# Reading a minibinder's interface with a DUF5753 protein

The starting design is a 77-residue minibinder that threads one strand between two strands of its target, a DUF5753 domain-containing protein from Actinosynnema sp. ALI-1.44. A long loop and two helices cover the neighbouring surface.

Target: MVLRKRNPLHIHTLIDEAALRRIIGTRAVMVDQLDHLVEMAKMANVTIQVLPLDLCTPGPYSGTMILLSYPESDEPDSAYVESMAGGETIGDDAVVATLSNVWEDIAAAAPSPQKSIKAIKAIRGEHAGR

Starting binder: QKSIILRVILGPSSAGFFAKSDSSDSSDDPVFNFIFEELRRFYKSASDPKLKKRVRRFLKAMPDEGFAPDVDIDDDN

Backbone model:
């Protein structure tokens, strides 16, 4: 076996509660998918927070935003945003910094990862009971 | 290999992260499969070679960490 990574990939995902409640396929599919999400959240390099429907956030969001960082290098952060209008790569460092600040503000206002996992399980139970 | 950090927001319009995949690996996390596919779109849309290389490094790291299926990044699907 080749040398394993000692600086692994870390993924920190903020998921709007609405995305967990909208049924895609069947409720059984949603239950299976939410169970799998809970299992992935147990990994040490995975952090998941749920954004409750009543969360007061400092900025708007509606689609997918991805921020890619290499904190141990002098490479700049990169951003990608996706909406119904399509995807856009963000190369402007000032804009990327603004998106990063918005992301950090939302993450700080959201329930903890532990509370978020409980919320996922509760939503899973709602799908399973219907 | 140095640390790589992905910070993601999946907003209300991201409900499609449960969208049907033709993957036969049913153990994959649908959220991370969705994120992986968005990163592939990021890679394909980026015209700056340095940016493409940075995104490609991350795309290769996801399957190695068990987050996504091991597929050809340059595949046009």

Binder residues 4–10 pair through their backbone with target H10–D16 on one side and M65–S69 on the other. Every structure and binding verdict here is computed, not measured. Each variant is made from the parent, the best design so far, and replaces it only if predicted to bind better.

## Variant 1

What do the binder loop mutations S3R and S14D do?

Prediction: The modelled interaction gets stronger, and both carry forward. Binder D14 keeps serine's hydrogen bond to target T64 and adds one to its backbone, which may anchor the loop. Binder R3 gives up a side-chain hydrogen bond but lies against acidic target E72. Either mutation could be responsible.

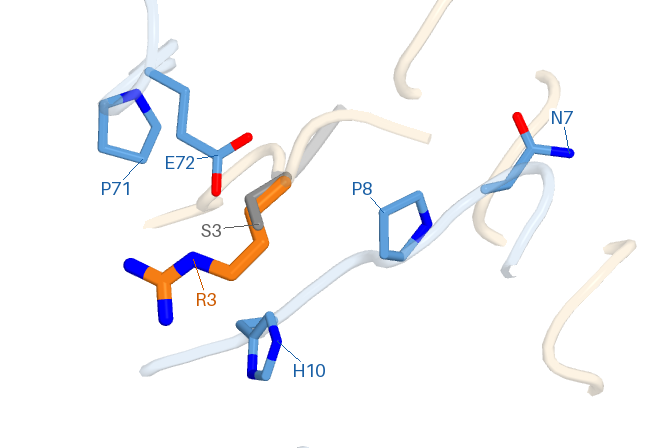
S3R near target P71 and E72, with the old side chain gray, the new one orange and target residues blue. Dashes in these pictures mark polar contacts in a single prediction; the text goes by what most predictions agree on, which may be fewer bonds.

## Variant 2

How do strand mutations I4E and R7Q fare with loop mutation F67W?

Prediction: The modelled interaction is about the same. Binder E4 loses contact with target L9, while binder W67 keeps phenylalanine's partners. Glutamine forfeits the salt bridges to target D77 and E104 but hydrogen-bonds to E104, perhaps compensating.

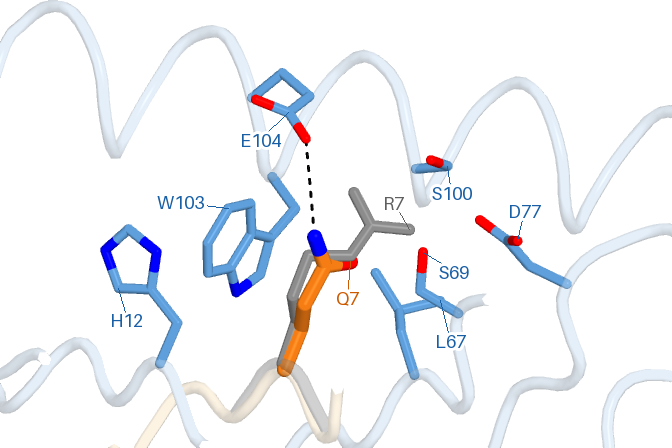
R7Q among target D77, W103 and E104.

## Variant 3

What follows from I35V and F42M in the first helix?

Prediction: The modelled interaction gets much weaker. Binder position 35 only grazes the target either way. Methionine keeps most of the ring's neighbours, including target Y80, but loses target I66. A flexible chain may fill this patch less well than a flat ring.

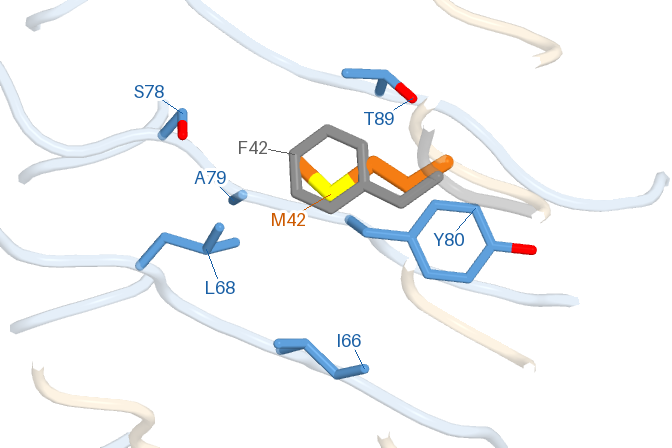
F42M beside target I66, L68 and Y80.

## Variant 4

What happens with Q1W at the terminus, L6F in the strand and E38V in the first helix?

Prediction: The modelled interaction is far weaker, and the binder cannot be placed reliably. In the parent, binder L6 sits against target I11 and pairs with the backbone of H10 and H12. A bulkier ring might disturb that pairing, though the other mutations could contribute.

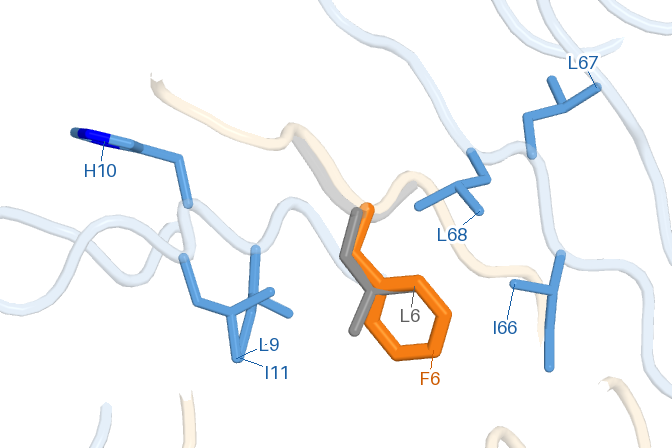
L6F near target H10, I11 and I66.

## Variant 5

How does first-helix F32L combine with second-helix R57D and A61G?

Prediction: Together they weaken the modelled interaction. Binder position 32 leaves the hydrophobic cluster of target I11, M40 and V46 for target L3. Binder positions 57 and 61 let go of target Y70 and L9, respectively. Reduced nonpolar burial is a plausible cause.

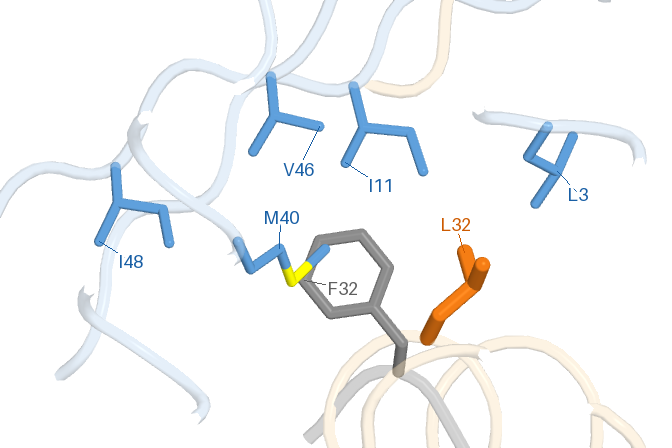
F32L with target L3, I11, M40 and V46.

## Variant 6

What comes of F34W in the first helix plus R54Y and V55L in the second?

Prediction: A much weaker modelled interaction results. Binder R54 touches target Y70 and forms a salt bridge with E75; tyrosine trades both for target S78. Binder L55 loses valine's contact with target L68, and binder W34 finds no steady partner. The second helix may no longer seat well.

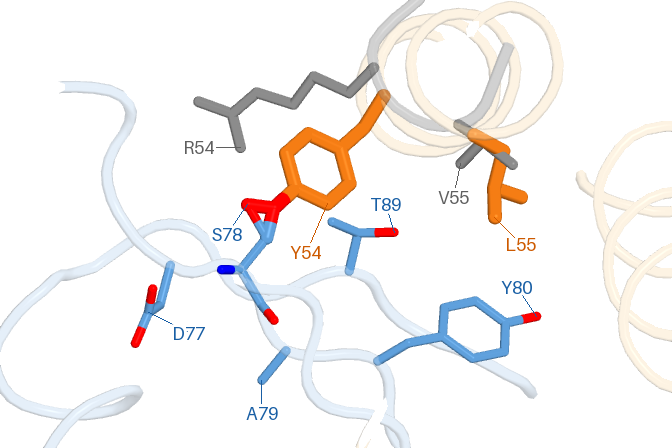
R54Y and V55L near target S78 and Y80, with the old binder laid onto the new pose.

## Variant 7

What if the strand takes I4R and R7L, and the first helix F42L?

Prediction: The modelled interaction weakens sharply. Binder L7 still meets target L67 and W103, but cannot make arginine's side-chain bonds to S69, D77, S100 and E104. Binder L42 retains only target Y80, and binder R4 loses target L9. Any of these losses could matter.

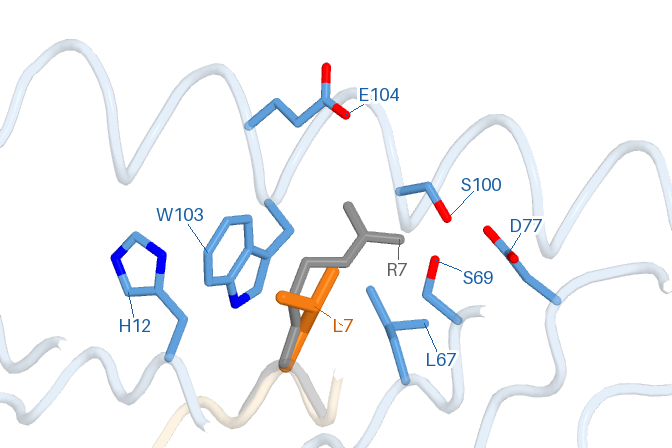
R7L facing target D77, W103 and E104.

## Variant 8

What is the effect of strand mutation L6N with second-helix A61Q?

Prediction: The modelled interaction becomes much weaker, with no dependable placement of the binder. The parent's leucine and alanine touch target I11 and L9, respectively. Polar amides probably suit those greasy neighbours poorly, although neither mutation is tested alone.

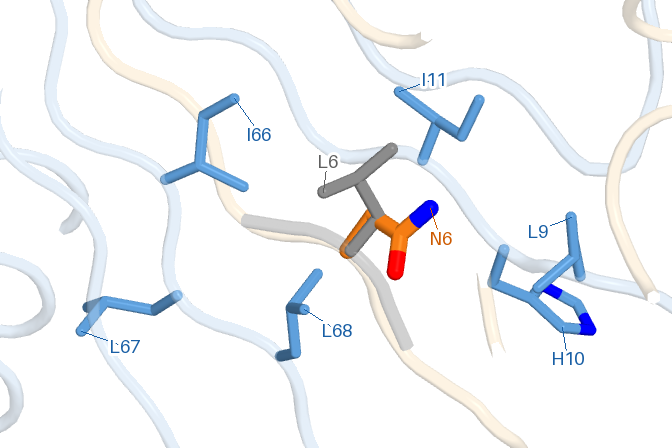
L6N near target L9, I11 and L68.

## Variant 9

Where do loop mutation D14E and first-helix F42Q lead?

Prediction: They leave the modelled interaction far weaker. Binder E14 preserves the hydrogen bonds to target T64, so suspicion falls on glutamine. It gains hydrogen bonds to target G87 and T89 but abandons I66 and L68, apparently a poor exchange for hydrophobic coverage.

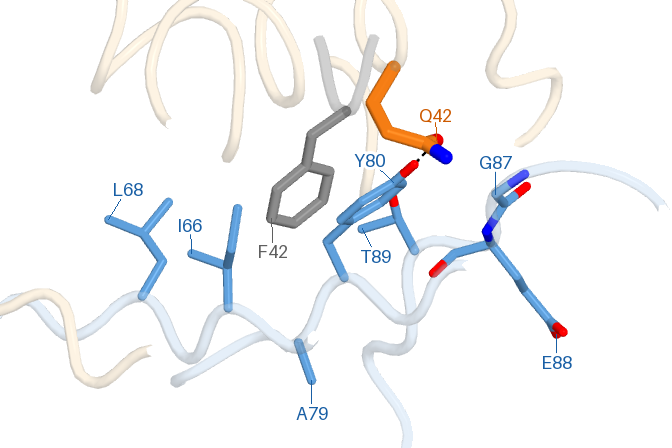
F42Q among target I66, Y80, G87 and T89.

## Variant 10

How do R54H and V55F in the second helix compare with the parent?

Prediction: The modelled interaction is much weaker. Histidine still reaches target Y70 and E75, but a hydrogen bond replaces the salt bridge. Binder position 55 switches from target L68 to Y80. Lost charge, added bulk or both may unsettle the helix.

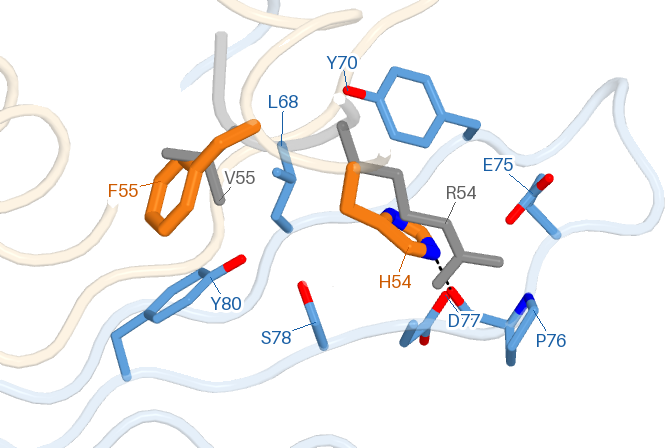
R54H and V55F beside target L68, Y70, E75 and Y80.

## Variant 11

What do I4L and I5Y in the strand do alongside G16P in the loop?

Prediction: They strengthen the modelled interaction and join the parent. Binder L4 keeps isoleucine's contacts, while the larger Y5 adds target H10. Proline only brushes target A19, but neighbouring binder F17 now rests against target L20, M30 and Q33. Both a broader strand contact and a stiffer loop are possible explanations.

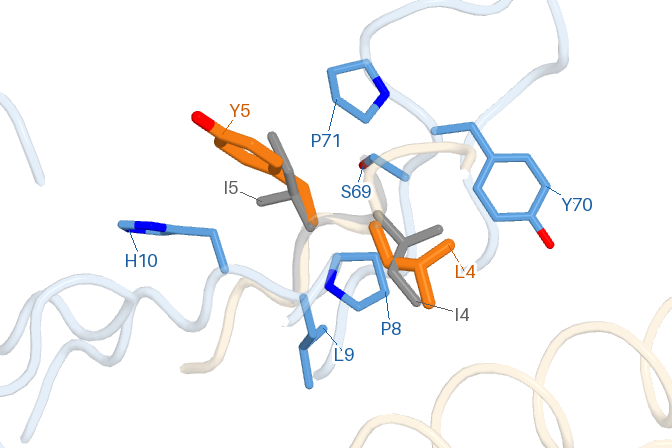
I4L and I5Y with target L9, H10, Y70 and P71.

## Variant 12

What happens when the long loop takes S13E and F18N?

Prediction: The modelled interaction is essentially unchanged, so the parent stays. Binder E13 gains a salt bridge to target R22. Binder position 18 swaps a glancing contact with target I24 for a backbone hydrogen bond to Q33. These contacts do not explain the lack of gain.

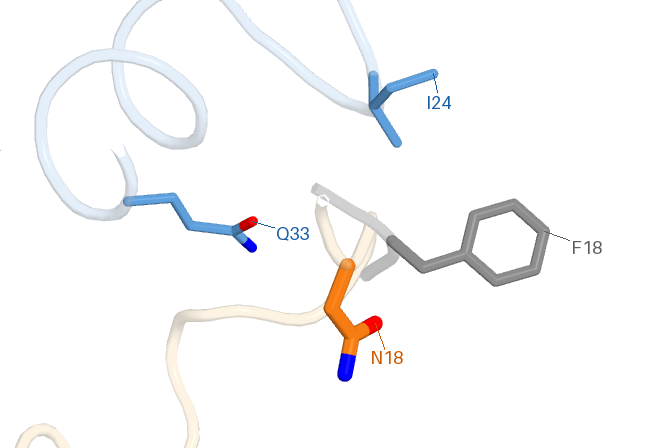
F18N near target I24 and Q33.

## Variant 13

What if loop mutation F18N comes with first-helix E38K instead?

Prediction: The modelled interaction grows stronger, and both mutations are kept. Binder E38 places a negative charge near target E82; lysine turns that into a salt bridge. Binder N18 again bonds to target Q33. Given variant 12, the charge reversal is the likelier cause, though it is not isolated.

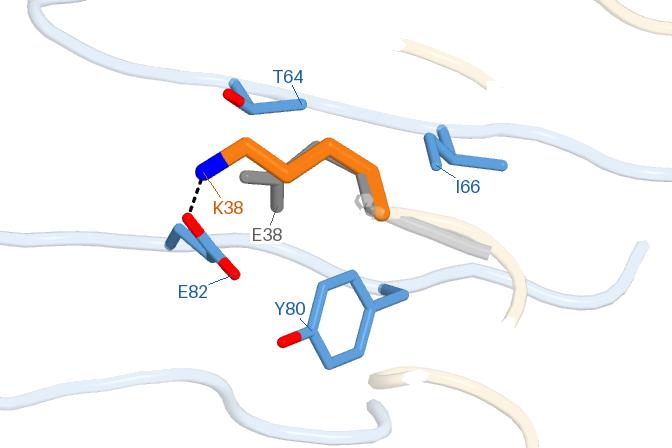
E38K beside target T64 and E82.

## Variant 14

How do terminal Q1K, loop A46G and second-helix L51F fare?

Prediction: The modelled interaction gets weaker. Binder positions 1 and 46 remain marginal contacts, and position 51 still touches target T89. Elsewhere, binder S21 loses its hydrogen bond to target D32, but the contacts offer no clear cause.

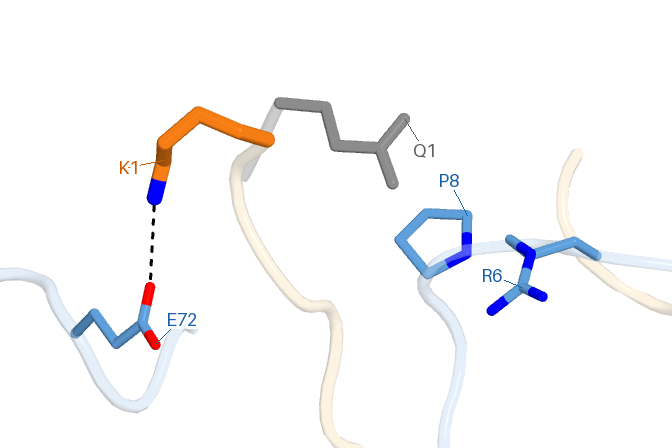
Q1K near target R6, P8 and E72.

## Variant 15

What follows from S13D and S23W in the long loop?

Prediction: The modelled interaction holds roughly level. Binder D13 keeps the backbone pairing with target S62 but loses serine's additional hydrogen bond. Tryptophan newly reaches target Q33 and H36, while binder P30 loses that histidine. Gains and losses may cancel.

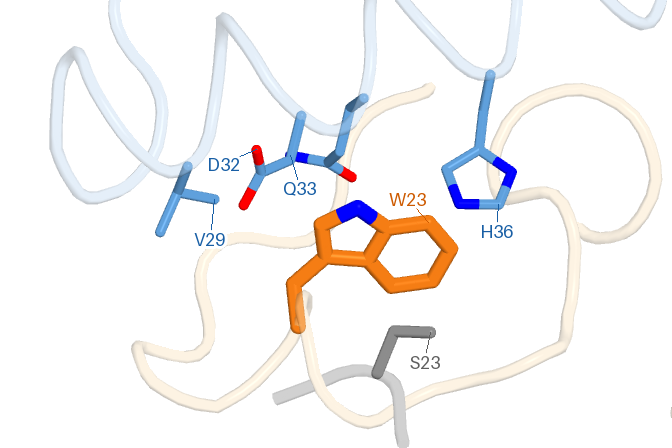
S23W near target Q33 and H36, with the old binder laid onto the new pose.

## Variant 16

What results from strand mutation R7E with first-helix F42Y?

Prediction: This pair weakens the modelled interaction. Binder E7 loses arginine's salt bridges and sits near like-charged target E104. Tyrosine keeps most ring contacts and adds hydrogen bonds to target S78 and A79. Since variant 2 tolerates neutral glutamine at binder position 7, repulsion seems a better explanation than lost salt bridges alone.

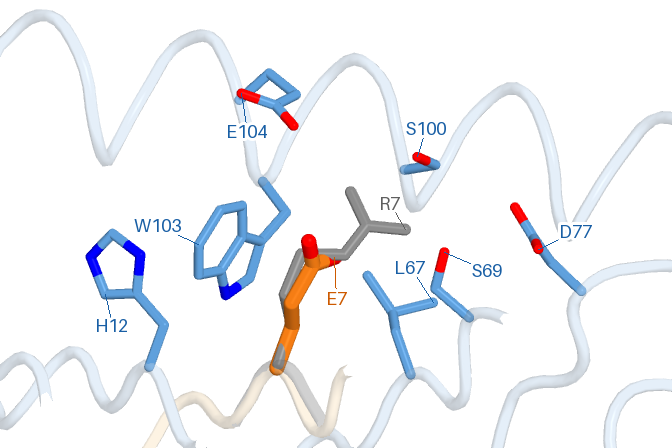
R7E facing target D77 and E104.

## Variant 17

How does L4E in the strand combine with A61L in the second helix?

Prediction: The modelled interaction hardly changes, and neither mutation is kept. Binder E4 loses target P8 and L9 but stays paired with H10. Binder L61 touches target L9 as alanine does. A new salt bridge from binder K50 to target E75 may offset the one lost between binder R3 and target E72.

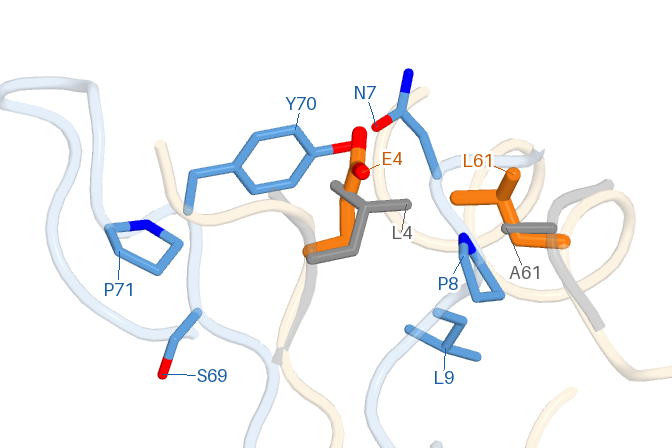
L4E and A61L around target P8, L9 and Y70.

## What the target wants

The best design is variant 13, carrying S3R, I4L, I5Y, S14D, G16P, F18N and E38K. Its modelled interaction is much stronger than the starting design's, and its interface is predicted with confidence.

Final binder: QKRLYLRVILGPSDAPFNAKSDSSDSSDDPVFNFIFEKLRRFYKSASDPKLKKRVRRFLKAMPDEGFAPDVDIDDDN

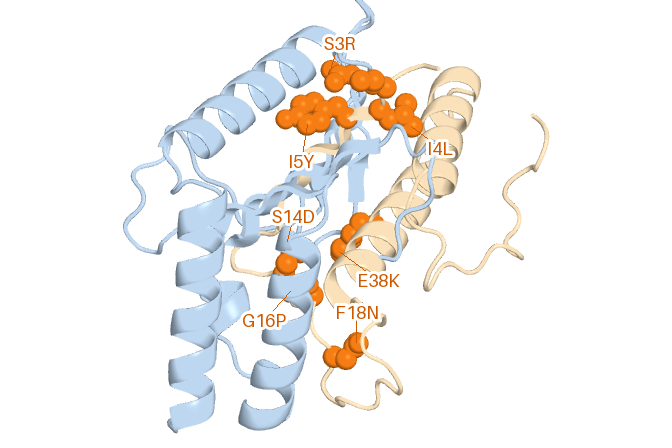
The final complex, with the target pale blue, the binder pale orange and side chains that differ from the start as orange spheres.

The predictions favor a binder strand paired along both edges, with leucine at position 6 beside target I11 and arginine, or possibly glutamine, at 7 facing target E104. In the helices, they favor binder F32 on the target's I11/M40/V46 cluster, binder F42 across target I66, L68 and Y80, and compact binder V55 against target L68. Positive side chains at binder 38 and 54 complement target E82 and E75. Binder Y5, D14 and P16 accompany predicted gains, while positions 4, 13 and 67 appear more permissive.

The predictions disfavor aromatic or polar replacements at binder position 6, non-aromatic residues at 42, acids at 7 or 38, and replacing R54 while enlarging V55. Because every variant combines mutations, each single-position preference remains an inference.